User: How can a small helical binder grip a site crowded with charged side chains, where nonpolar surface and exposed backbone lie among groups that are well solvated by water? The target is an archaeal metal-dependent transcriptional regulator.

Target sequence: MELKRREEDYLEAIYEISKRKGKARTTDLAEYLGIKPASVTEMLQKLAAKGLLEYHRYSGVVLSKKGEEVALSVRERHDTIRELLKYLQVPPDIAQRDACIMEHNLSPITIIQLKKFINFIKNCPKNAPIWLEHFKKYSETGEFDCSEECEEKI

Starting binder, 66 residues: SSEAARIDALLTEQLRLIIEARNELVEAAGEDEDDWDDETRARFSYYTSQSRMVWREREDRRAAAQ

Advisor: It has to repay the cost of displacing that water through packing, hydrogen bonds and charge pairing, here using two helices and their connecting loop. All structures and outcomes discussed come from computation, so they are plausible predictions that no measurement has checked.

User: What does N to S at position 23, in the binder's first helix, do?

Advisor: The predicted effect is positive. N23 has no stable partner, whereas serine hydrogen bonds to target K36, and binder I19 also gains packing against that lysine. The shorter side chain may let K36 settle closer. This variant becomes the template, the design on which edits build.

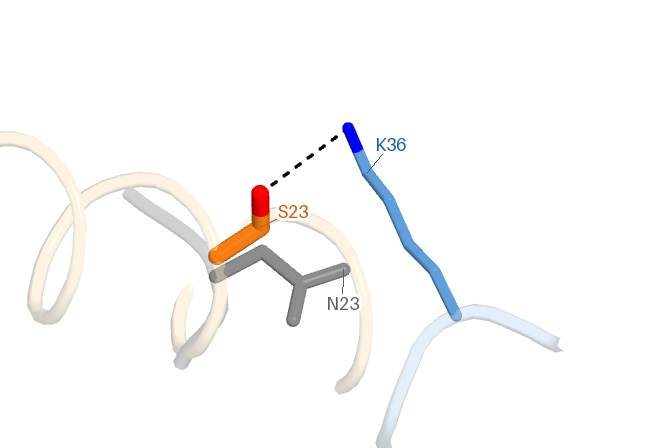
N to S at position 23 beside target K36, with the old side chain gray, the new one orange and target residues blue. The close-ups each come from a single predicted structure, whose polar contacts are dashed; the text goes by what most predictions agree on, which may be fewer bonds.

User: And W to D at position 55, in the second helix?

Advisor: It underperforms severely in silico. Tryptophan lies against target I17, R20, K21, D28, E31 and Y32, and with aspartate the binder cannot be placed reliably. A small carboxylate presumably cannot replace a broad ring across those side chains. W55 stays.

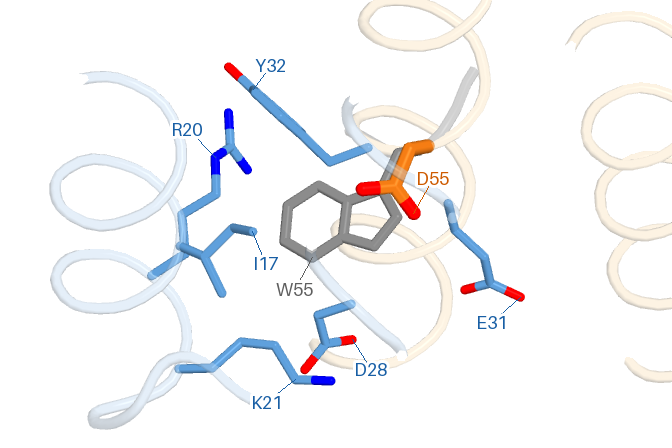
W to D at position 55, overlaid on the template pose, with target I17, R20, K21, D28, E31 and Y32.

User: What about Y to D at position 46, earlier in that helix?

Advisor: The predicted effect is neutral, so the template keeps tyrosine. Its packing on target R97 and I101 disappears with aspartate, as do nearby contacts from binder S45 and S49. This suggests that the patch contributes little.

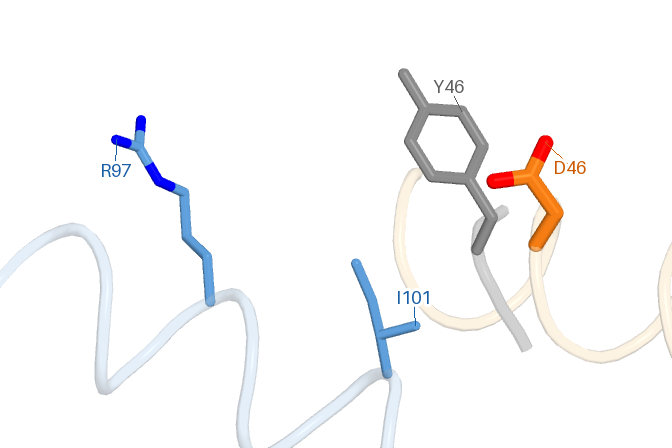
Y to D at position 46, with target R97 and I101.

User: One turn along, how does Q to Y at position 50 fare?

Advisor: It performs about like the template in silico and is not adopted. Glutamine only grazes target R97, and the larger ring finds no lasting contact.

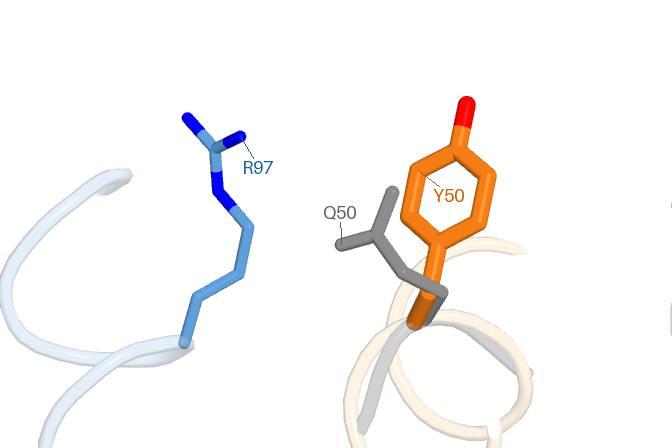
Q to Y at position 50, near target R97.

User: Next door, what follows from S to M at position 51?

Advisor: This variant underperforms in silico. Serine hydrogen bonds to the backbone of target G34, while methionine merely brushes target residues 31 to 34. The binder shifts, gaining contacts with target Q96 and E16 but losing packing on I35, K36 and I101. Either added bulk or the missing hydroxyl could be responsible.

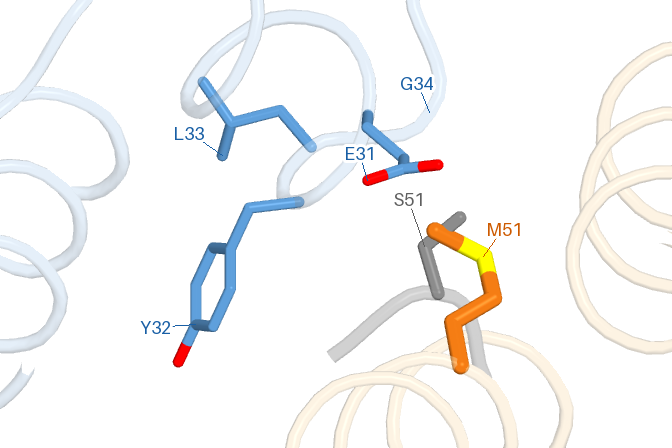
S to M at position 51, with target E31, Y32, L33 and G34.

User: And S to A at position 51?

Advisor: The predicted effect is negative. Alanine cannot make the side-chain bond to target G34, and the backbone hydrogen bond between binder R52 and target Y32 also goes. Since alanine is small, bulk alone seems not to explain this position.

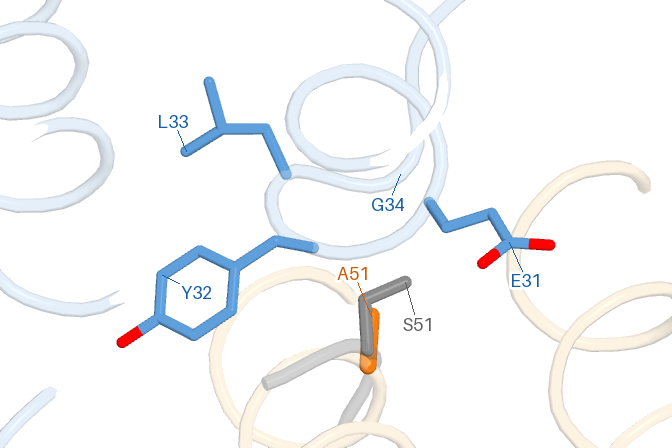
S to A at position 51, beside target residues E31 to G34.

User: What about S to G at position 51?

Advisor: Glycine also underperforms in silico. It only skims target Y32, and the same two hydrogen bonds are lost. Glycine may loosen the helix too, but the missing hydroxyl is the likeliest cause common to all three replacements. S51 stays.

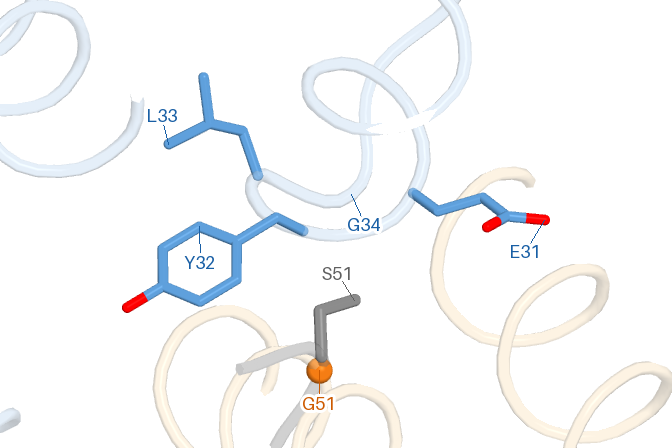
S to G at position 51, facing target residues E31 to G34.

User: In the first helix, what does L to H at position 15 do?

Advisor: The prediction is essentially unchanged, and leucine stays. Histidine preserves the packing on target E31 and adds a hydrogen bond to its backbone. Losses elsewhere, including binder I19's packing on target I35 and K36, may offset that gain.

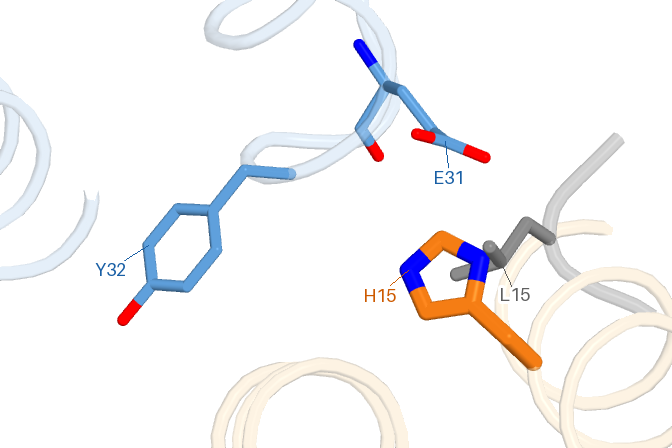
L to H at position 15, with target E31 and Y32.

User: How about E to Q at position 33, in the binder's loop?

Advisor: Its predicted effect is negative, so glutamate remains. E33 rests against target R6, while glutamine hardly reaches R5 or R6, and some second-helix contacts with target R97 and I101 vanish. The two side chains are similar in size, which points to a negative charge being useful beside these arginines.

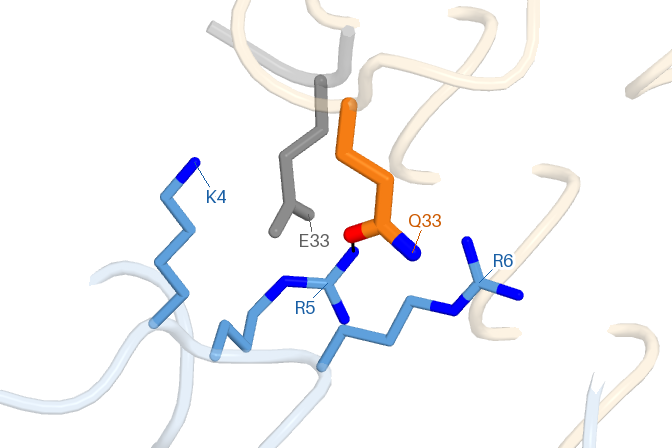
E to Q at position 33, with target K4, R5 and R6.

User: And Q to R at position 50, in the second helix?

Advisor: It comes out level in silico and is set aside. Glutamine's faint contact with target R97 gives way to no persistent contact at all. Together with the tyrosine result, this suggests that position 50 is peripheral.

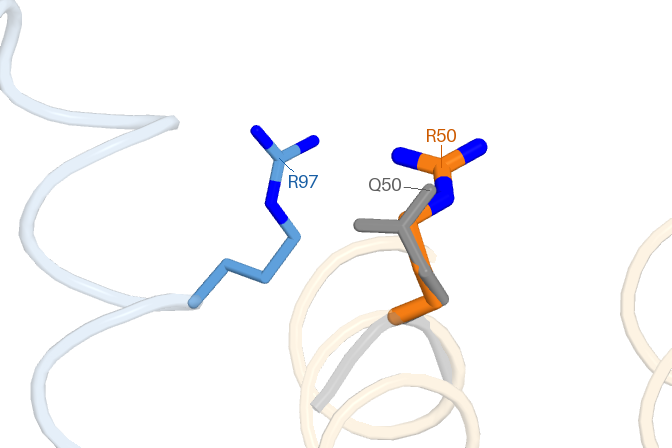
Q to R at position 50, near target R97.

User: What happens with L to Y at position 15?

Advisor: The predicted effect is strongly negative. Leucine packs on target E31, but the tyrosine variant has no dependable docked arrangement. Its long ring may not fit a space that accepts leucine or histidine. The template is unchanged.

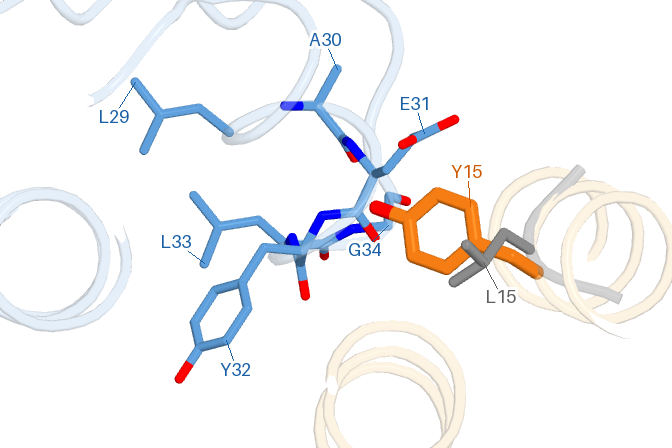
L to Y at position 15, overlaid on the template pose, with target residues L29 to G34.

User: And W to I at position 55?

Advisor: It underperforms by a wide margin in silico. Tryptophan's spread of contacts, from target I17 to Y32, gives way to an uncertain placement of the whole binder. With both aspartate and isoleucine faring badly, the position probably needs a large, flat surface beyond simple hydrophobicity. W55 is retained.

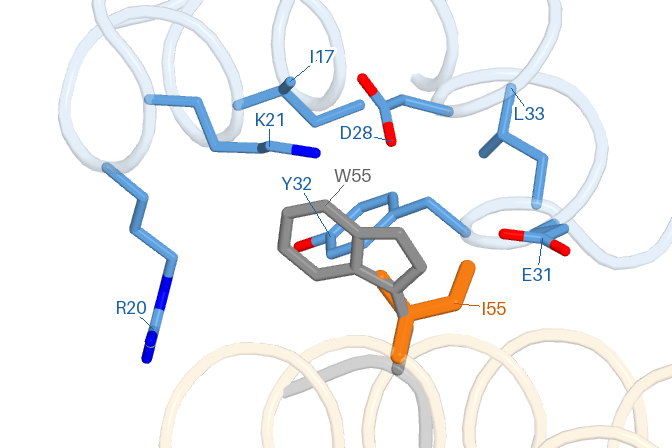
W to I at position 55, overlaid on the template pose, with target I17, R20, K21, D28, E31 and Y32.

User: In the binder's loop, what does E to K at position 31 do?

Advisor: This variant outperforms the template in silico and replaces it. The contacts do not explain why: glutamate only grazes target R6, lysine has no regular partner, and binder S49 loses contacts with target R97 and C100.

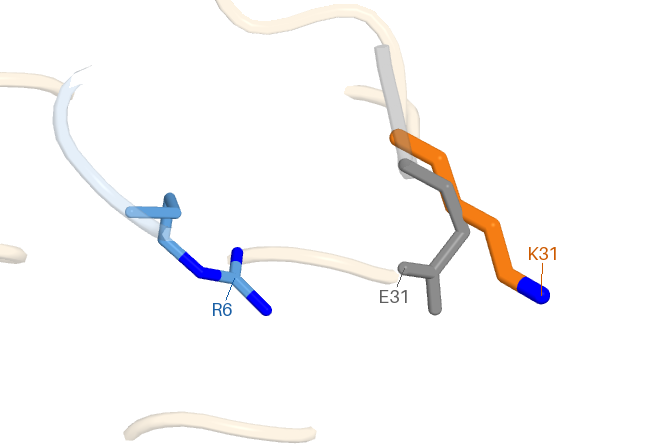
E to K at binder position 31, near target R6.

User: What about R to Q at position 56, in the second helix?

Advisor: There is no appreciable predicted change, and arginine stays. It packs on target R20 and hydrogen bonds to Y32, both of which glutamine only brushes. Removing a positive charge beside R20 may compensate for those losses.

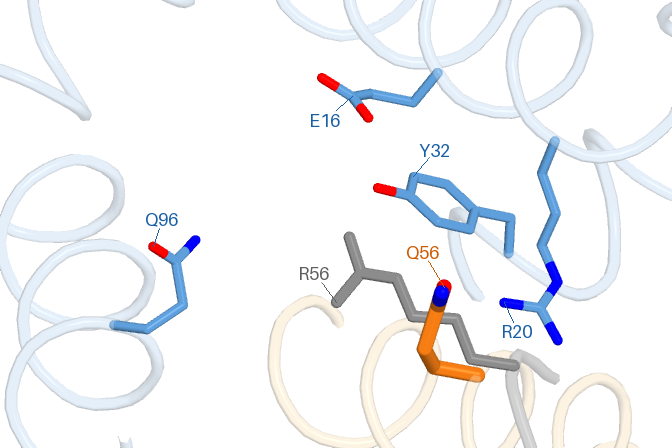
R to Q at position 56, with target E16, R20, Y32 and Q96.

User: And R to N at position 22, in the first helix?

Advisor: The predicted effect is positive, and N22 joins the template. Arginine hydrogen bonds to the backbone of target L33 but sits near the like charge of target R6. Asparagine bonds to the backbone of target G34 instead. Binder I19, F44 and T48 gain contacts with target E31, I35 and L33 respectively, although binder S23 loses its hydrogen bond to target K36. A short, neutral side chain plausibly avoids repulsion and lets both helices settle against this stretch.

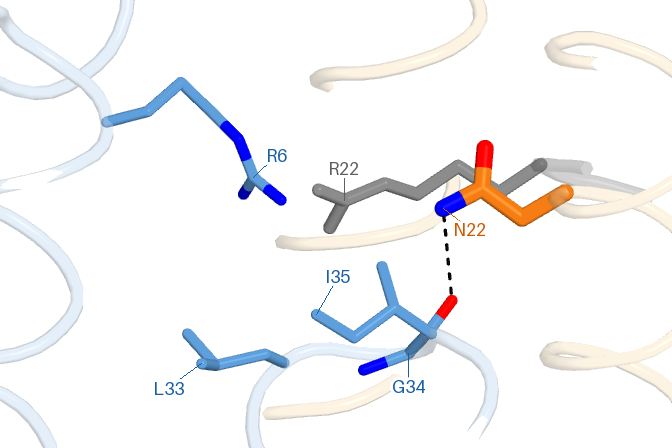
R to N at position 22, with target R6, L33, G34 and I35.

User: How does R to K at position 52, in the second helix, fare?

Advisor: It roughly matches the template in silico and is not carried forward. Lysine trades arginine's contacts with target H104 for packing on C100, while keeping the packing and backbone hydrogen bond with target Y32. Those shared contacts may be the ones that matter.

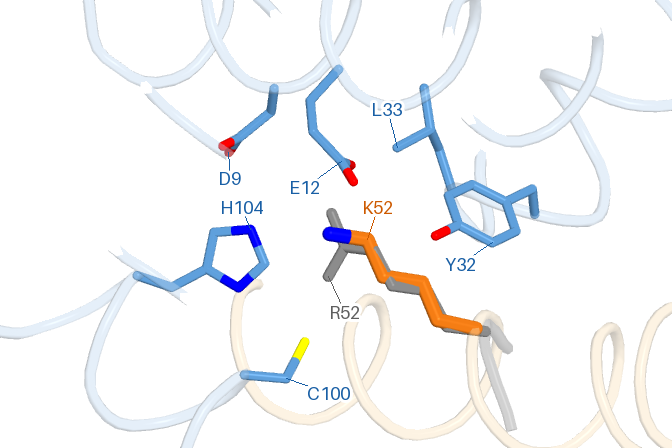
R to K at position 52, with target D9, E12, Y32, L33, C100 and H104.

User: What does L to N at position 15 do?

Advisor: In silico it underperforms heavily. Leucine's packing on target E31 is replaced by no trustworthy placement of the binder. Given the histidine and tyrosine results, the position seems to need moderate bulk, with asparagine perhaps too small and polar. Leucine stays.

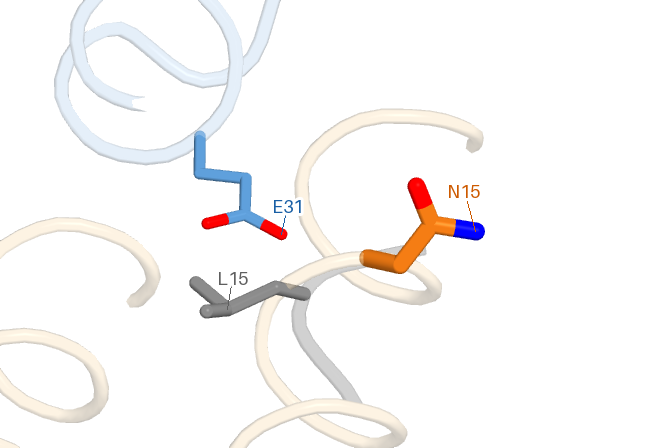
L to N at position 15, overlaid on the template pose, with target E31.

User: And E to D at position 59, in the second helix?

Advisor: The predicted effect is negligible, so glutamate stays. It forms a salt bridge with target K21 while lying near the like charge of target D28. Aspartate pairs with target R20 instead, apparently an even exchange.

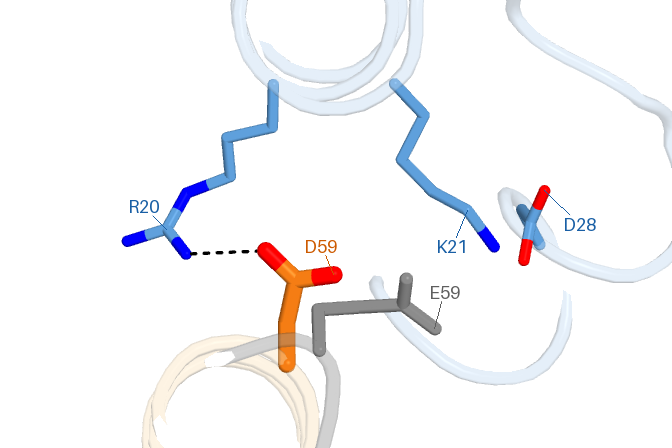
E to D at position 59, with target R20, K21 and D28.

User: Which design is best overall, and what does this target want from a binder?

Advisor: The best combines N to S at position 23, E to K at position 31 and R to N at position 22. It far outperforms the start in silico, with a confidently modelled interface.

Its sequence: SSEAARIDALLTEQLRLIIEANSELVEAAGKDEDDWDDETRARFSYYTSQSRMVWREREDRRAAAQ

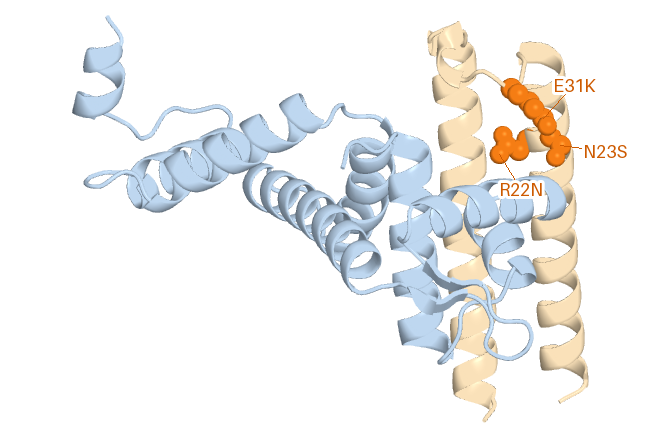
The final complex, with the target pale blue, the binder pale orange and side chains that differ from the start as orange spheres.

The predictions favor a binder centered on target residues E31 to K36, where a helix ends in a loop with accessible backbone. Small polar side chains suit that backbone, particularly serine at binder position 51 and asparagine at 22. Around them, the favored packing comes from tryptophan at 55, spread over the target patch that includes I17 and Y32, and a medium-sized leucine or histidine at 15. Binder I19 also packs here, though no variant tests it. Serine is preferred at 23, beside target K36, and glutamate at 33, beside target R6. Lysine is favored at binder position 31 without an evident contact.

Binder positions 46, 50, 52, 56 and 59 tolerate the replacements tried, so a modelled contact is not necessarily an important one. The predictions argue against shrinking binder W55, removing the hydroxyl at 51, placing tyrosine or asparagine at 15, neutralizing 33, or keeping arginine at 22 near target R6.